# Designing a minibinder for GcvA

The target is the transcriptional regulator GcvA from Betaproteobacteria.

Target sequence: MTFRLPPMQALRAFEATARTHSLTKAAEALHVTHGAISHQIKALEEDIGVRLVERAGRGIRLTDEGERFAARVRGALAELAEAVREVAERTNPRQLRVSVVPSFAARWLIPRIGRFFAAHPDIDLDVRANNAYVDFNRDDADVAIRYGLGSWPGVIAEHVLDEVHFPVCSPRFAQGRLPERPEELSRHTLLRSEGEAWKPWFEAVGLDWPEPTRGPMFSDTAHTMQAAVDGQGIALARSTLLGSDVHNGLLVRLFDISVPGNRKYYLAYPPRLANSPKLALFRQWVLAEIAAEPSVPARGKGGRRAAPGTQARKRK

Starting binder: MRKIRPDDETGGIHLVSGRLSPDPADRAAFRAELEAAAERVRGTSAAELLTPENIEALVDAFS

Here is the predicted structure of the unmutated complex.
């Protein structure tokens, strides 16, 4: 048995009202009168037999069922809008819209982007570098590179790059007398990040130390790494944010121990784009670039003479 | 088309790519645009996107 679909006008009026929380703003958004919006919502409620909106003081709010229904209607309308765009126009047939967190864009993507254009000269990338969560139901991007736990509702998320953590500092830190053993960290300023804790690294090297409560605190690990470049202390680096800092001698890696991060990088896209040829080419390029790069730099020695080799192995 | 602008909704940056001509004047003009954009975003979280190193990577990528 199939149910009868409500009129599109009524669904649009309800969604606009849900989004704006105002019949007046919904009317403005749809270029109709306030009365038309009110009539359409009332007709929708009568058609489905469910109250979706209610008075809230002098304004309006959604019922619990209204909230759930609005979410589903918004998704459905976004799908229809995309379908129309695909059929009706070729406004940007070569464009792939990519959303990337800013630090990864700056430190990983932009330095490599020329190789993508060399391999795929017929694809134009539209890169939006911001911290906003991409809502593919609002058609804000075709694909995203995100840092997280890999579980986003309604999205295909493919793990593409691990994150590892290890201490770094300026080679000039402590007048070049860099710590040689993990327990020496207690003598130095440890830079702190809201995003990554020190304690897992302490545990990995056998230190039963609490999370540091002193030292500068930063909201973003990239800021802790810049502070380390400036000589302000020792940072717990994210391997993917190093850029050229180690190769350029701005940072040195301390000790031979790294720890995996809980958050990783994912290529994320809506299921409707799973078979997009442009997305497949971008995905393949990202994976190839990652496969071609070493993930962790060699330990720095701070200008000391090399010790006789204990090359044999390494388990880290 | 080559545009670099703040994203007012997110506080990030929006880079829209297109290819440069091989003309050295077009490279210089694009570099100047990127340098001007870097000045506009100085002091924000977007500033690291437009370091001198990344500006050169972008100029080379679109040439």

All structures and effects described here are model predictions, plausible but unverified by experiment.

## The binder's strands and helix 2

Q: What do P6I, I13L and V16R do to the starting binder? P6 has no lasting contact, I13 grazes target V127, R128 and A129, and V16 brushes target L125.

A: Together they are expected to enhance affinity, and this mutant becomes the current lead. L13 forms a backbone hydrogen bond with target V127, R16 rests against target D124, and I6 stays free. Altered strand pairing may help, but no substitution is tested alone.

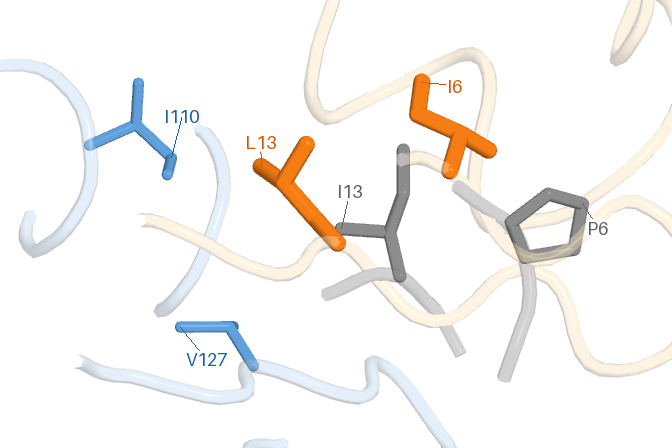
I13L and P6I near target I110 and V127, with the old binder overlaid on the new pose; old side chains are gray, new ones orange and target residues blue. In every panel, a dashed line is a polar contact in that particular model; the description keeps to bonds found in a majority of the models.

Q: What about H14F with S45P? H14 lightly touches target Q95, L125 and D126, while S45 in helix 2 hydrogen-bonds to the backbone of target A129.

A: Predicted binding is stronger, so both are kept. F14 lies against target Q95 and D124, and binder L49 gains target V127. P45 gives up the hydrogen bond, which the added packing may outweigh.

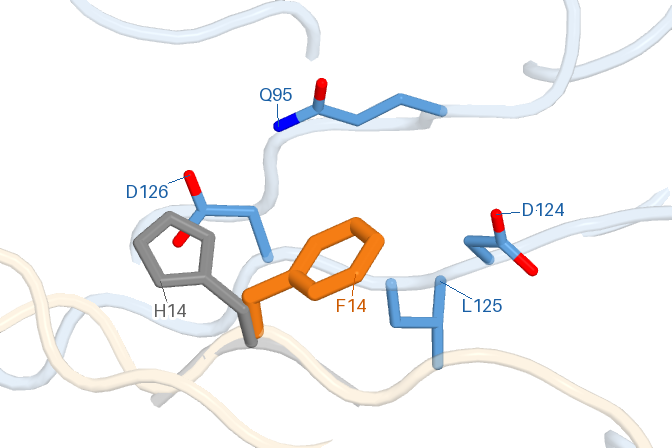
H14F beside target Q95, D124, L125 and D126.

## Around target F117 and the strand edge

Q: F62 in helix 3 sits against target F117. How does F62L fare?

A: It is far inferior by the score. L62 still reaches F117, but binder L49 trades target I110 and V127 for A106. The larger aromatic ring probably helps seat the helices.

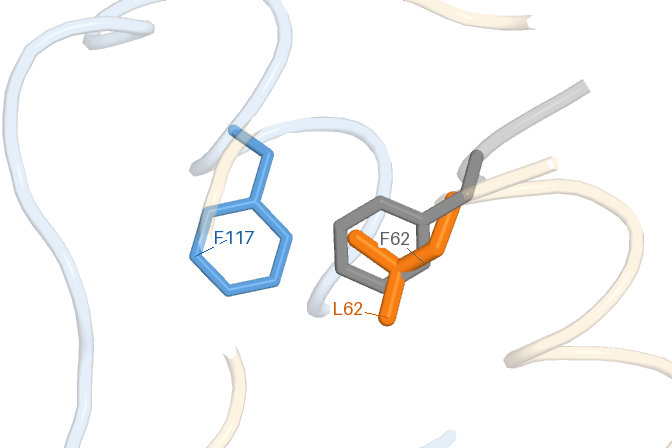
F62L beside target F117.

Q: What follows from L15Y, R16M and E48I? L15 contacts target F117 and pairs its backbone with target L125, R16 meets target D124, and E48 skims target P102, S103 and A106.

A: Affinity is expected to fall sharply. The pose shifts, with Y15 touching target D126 and pairing with V127, M16 meeting V127, and I48 reaching S103 and A106. Tyrosine may be too bulky for the leucine's place, though the other substitutions could contribute.

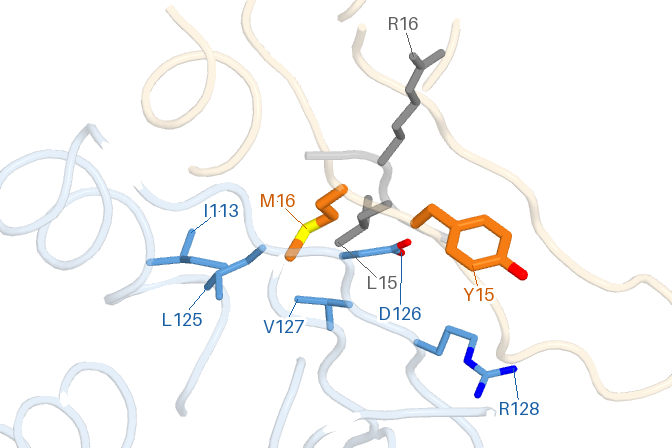
L15Y and R16M near target I113 and L125 to R128, with the old binder overlaid on the new pose.

Q: And L15A alone, at the residue touching target F117 and L125?

A: Predicted binding is much weaker, and the model cannot place the binder reliably. Alanine can make the same backbone bonds, so the missing hydrophobic bulk is the likely cause.

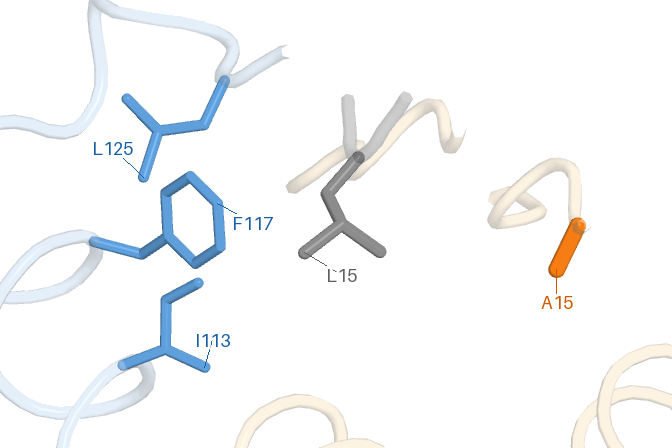
L15A overlaid on the earlier pose, near target I113, F117 and L125.

Q: F14 rests on target Q95 and D124. What does F14Y change?

A: The score is about level, and the current lead stays. Y14 keeps both contacts and adds a hydrogen bond to D124, which may only replace bonds to water.

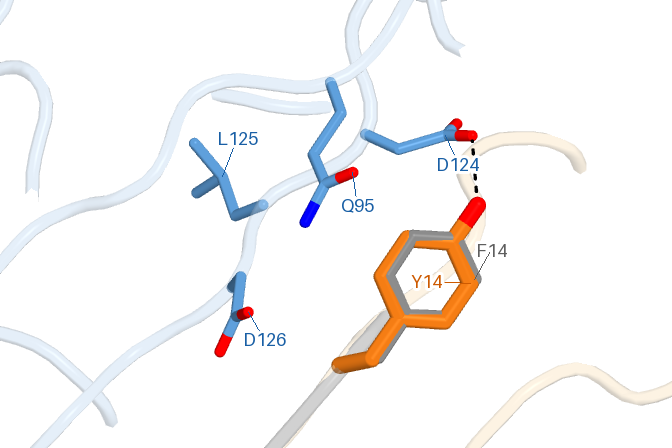
F14Y beside target Q95, D124, L125 and D126.

## Around target A106 and I110

Q: L49 in helix 2 nestles against target A105, I110, V127 and A129. What happens with L49S?

A: The substitution is expected to reduce affinity greatly. S49 only grazes the patch, suggesting that a small polar side chain leaves this hydrophobic surface poorly covered.

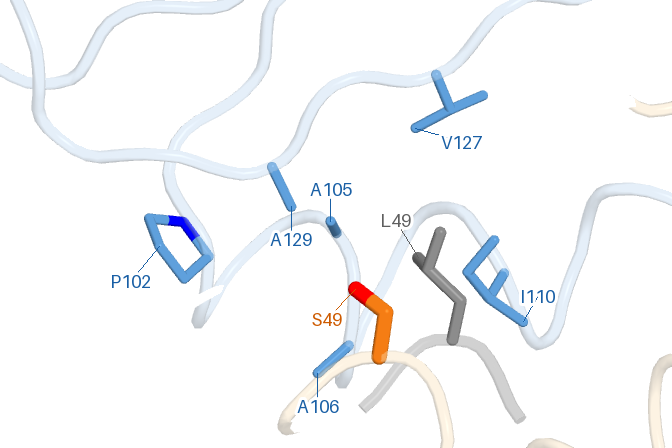
L49S among target P102, A105, A106, I110, V127 and A129.

Q: N54 in helix 3 hydrogen-bonds to the backbone of target A106 and touches target I110. How does N54D compare?

A: By the score, it is much inferior. D54 touches A106 without the hydrogen bond, and both it and binder L49 lose I110. Aspartate cannot donate to a backbone carbonyl, and its charge probably suits these nonpolar surroundings poorly.

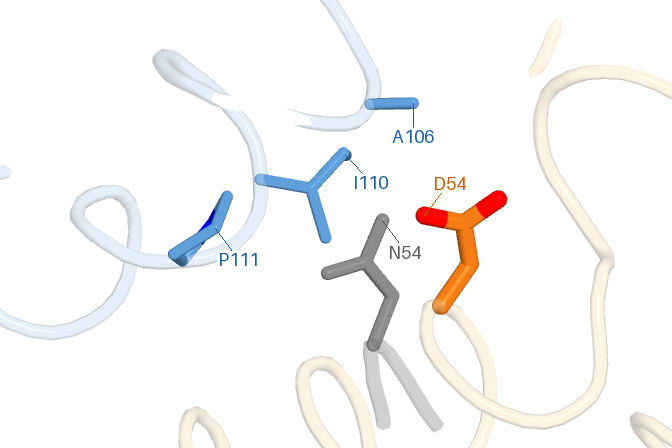
N54D beside target A106, I110 and P111.

## Across the hydrophobic face

Q: What comes of L15K, P45K and F62L? L15 and F62 both contact target F117, while P45 brushes target P102 and A129.

A: Predicted binding is far weaker, with no dependable pose. F62L is already costly alone, and lysine at 15 probably puts charge into a hydrophobic site. The effect of P45K cannot be separated.

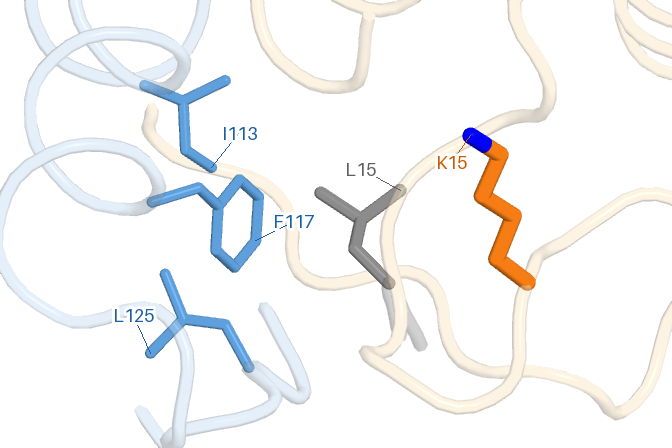
L15K overlaid on the earlier pose, near target I113, F117 and L125.

Q: How about L15N, E48F and L58F? L15 meets target F117 and L125, E48 skims target P102, S103 and A106, and L58 lies on target I110.

A: A large loss of affinity is expected, and the binder finds no settled placement. Losing leucine at 15 could be enough, though either new ring might also crowd the interface.

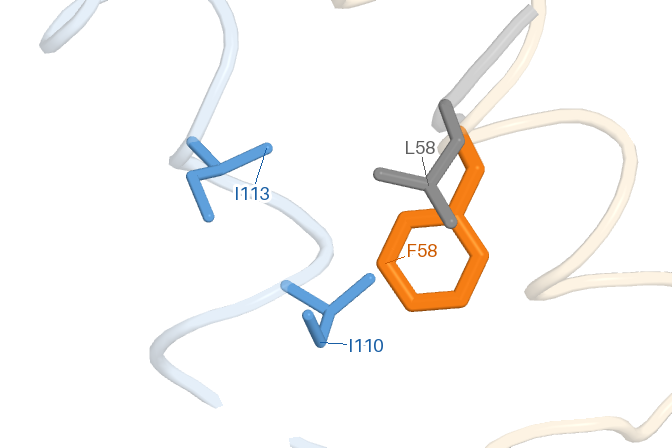
L58F overlaid on the earlier pose, near target I110 and I113.

## Around target P102 and P121

Q: What does E48A do by itself, where the glutamate only skims target P102, S103 and A106?

A: This mutant is superior by the score and becomes the current lead. A48 fits against P102. A small, helix-friendly side chain likely allows close approach without burying a charge.

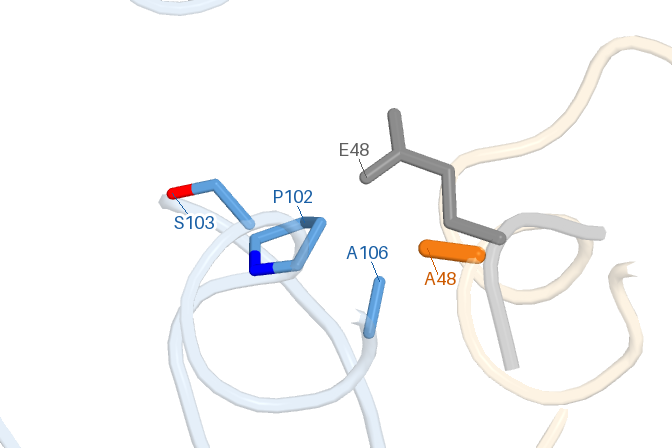
E48A beside target P102, S103 and A106.

Q: What of S17W, L49H and A57V? Loop residue S17 hydrogen-bonds to target R94, P121 and D124 and touches F117. L49 covers target I110, V127 and A129, and A57 grazes target I110 and P111.

A: Predicted binding weakens greatly, and the pose is uncertain. Tryptophan likely cannot reproduce serine's compact bonding network, and histidine is rather polar for leucine's patch, but their shares are unknown.

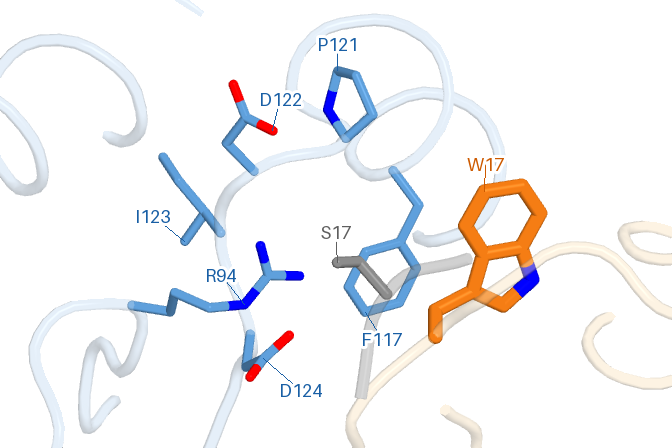
S17W overlaid on the earlier pose, near target R94, F117 and P121 to D124.

## Strand 2 and the helices together

Q: How do L13I, A46N and N54Q perform? L13 pairs with target V127, A46 brushes target A129, and N54 contacts target A106 and I110.

A: They are expected to reduce affinity. I13 and Q54 preserve the old hydrogen bonds, N46 adds one to the backbone of A129, and binder E53 gains a salt bridge with target R107. Binder D7 nears target D126, a possible repulsion, but the contacts do not clearly explain the loss.

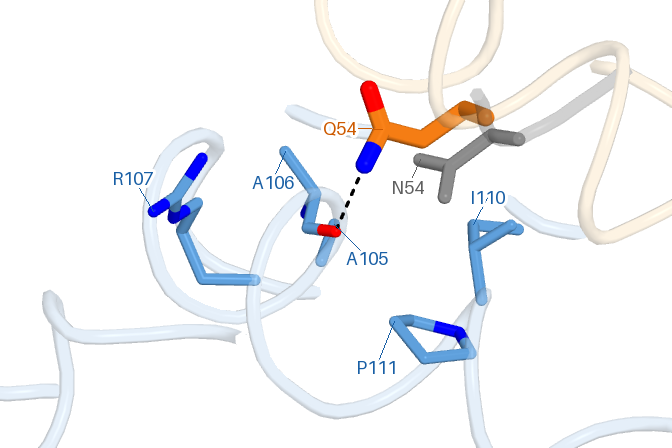
N54Q beside target A105, A106, R107, I110 and P111.

Q: What happens with S17F, P45Q and A61Q? S17 bonds to target R94, P121 and D124, P45 grazes target P102, A129 and N130, and A61 brushes target G114.

A: The mutant is far inferior by the score. F17 moves onto target I113 and F117, Q61 also meets F117, and Q45 grazes target N131. The strand slides two residues, pairing binder L13 with target A129 and binder L15 with target V127. Loss of the serine's bonds may permit this slip.

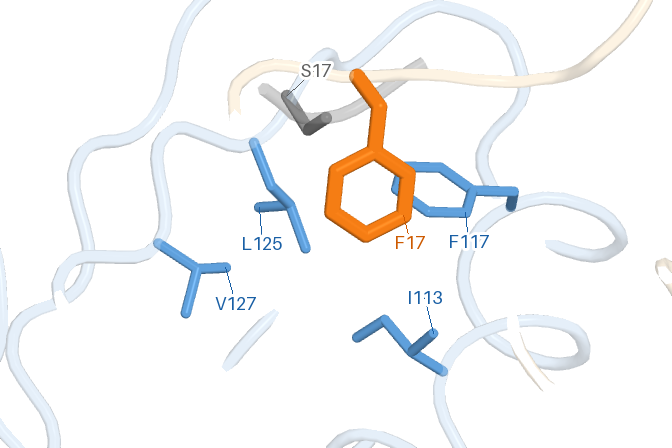
S17F near target I113, F117, L125 and V127, with the old binder overlaid on the new pose.

Q: With A48 in place, what does F14Y do at the contact with target Q95 and D124?

A: Predicted binding is essentially unchanged, and F14 is retained. Y14 again hydrogen-bonds to D124, and either ring appears to serve.

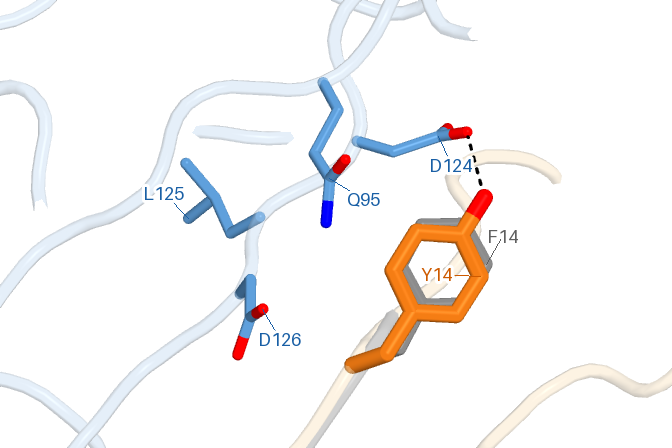
F14Y with target Q95, D124, L125 and D126.

Q: What about F14V with F62V, replacing the rings against target Q95 and D124 and target F117, respectively?

A: The pair is expected to reduce affinity substantially. V14 touches target D126 instead, V62 has no lasting contact, and binder L49 loses target V127. Valine seems too short, especially at 62, where even leucine is costly.

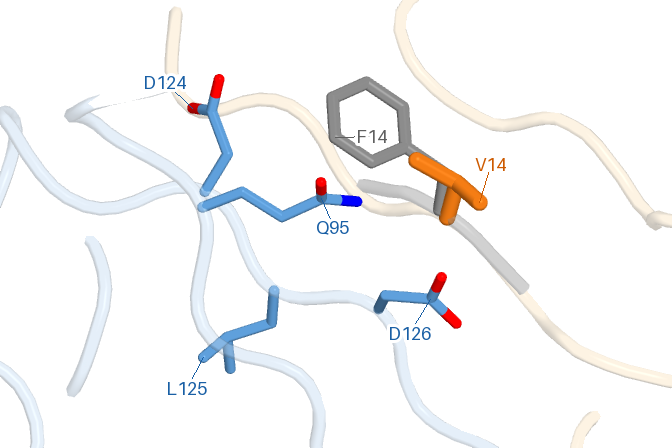
F14V beside target Q95, D124, L125 and D126.

Q: What results from F14N, P45D and N54K? F14 rests on target Q95 and D124, P45 skims target P102, A129 and N130, and N54 contacts target A106 and I110.

A: Predicted binding is much weaker, and no trustworthy pose emerges. Removing the ring and placing charges near nonpolar surface could each contribute.

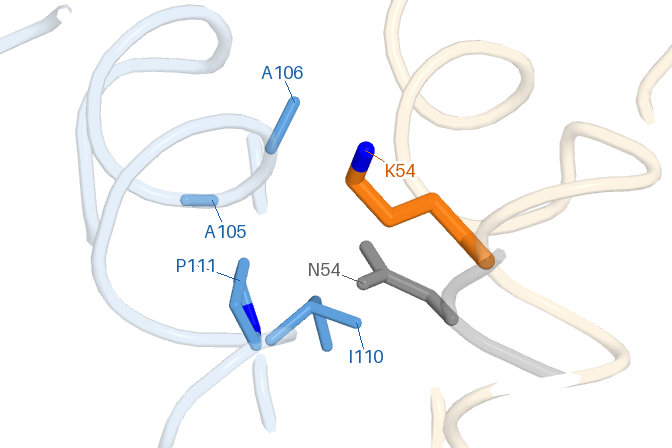
N54K overlaid on the earlier pose, near target A105, A106, I110 and P111.

## What GcvA wants from a binder

The best design carries P6I, I13L, H14F, V16R, S45P and E48A. It is far superior to the start by the score, and its interface is modelled with confidence.

Final binder: MRKIRIDDETGGLFLRSGRLSPDPADRAAFRAELEAAAERVRGTPAAALLTPENIEALVDAFS

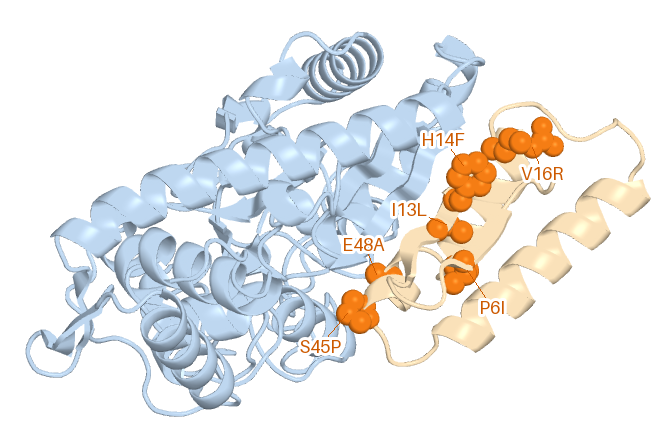
The final complex, with the target pale blue, the binder pale orange and the changed side chains as orange spheres.

The predictions favor a binder strand whose positions 13 and 15 pair with target V127 and L125, with phenylalanine or tyrosine at 14 over target Q95 and D124. Binder R16 rests on target D124, and the small, polar S17 bonds to target R94, P121 and D124.

They also favor well-sized hydrophobic side chains: binder L15 and F62 against target F117, and binder L49 and L58 against target I110. Alanine suits position 48 beside target P102, and asparagine at 54 supplies a hydrogen bond to the backbone of target A106.

The clearest things to avoid are shrinking binder L15, L49 or F62 and placing aspartate at 54. Bulky rings at 17 and 58 also look unfavorable, though they appear only alongside other substitutions. An extra hydrogen bond does not by itself guarantee stronger predicted binding.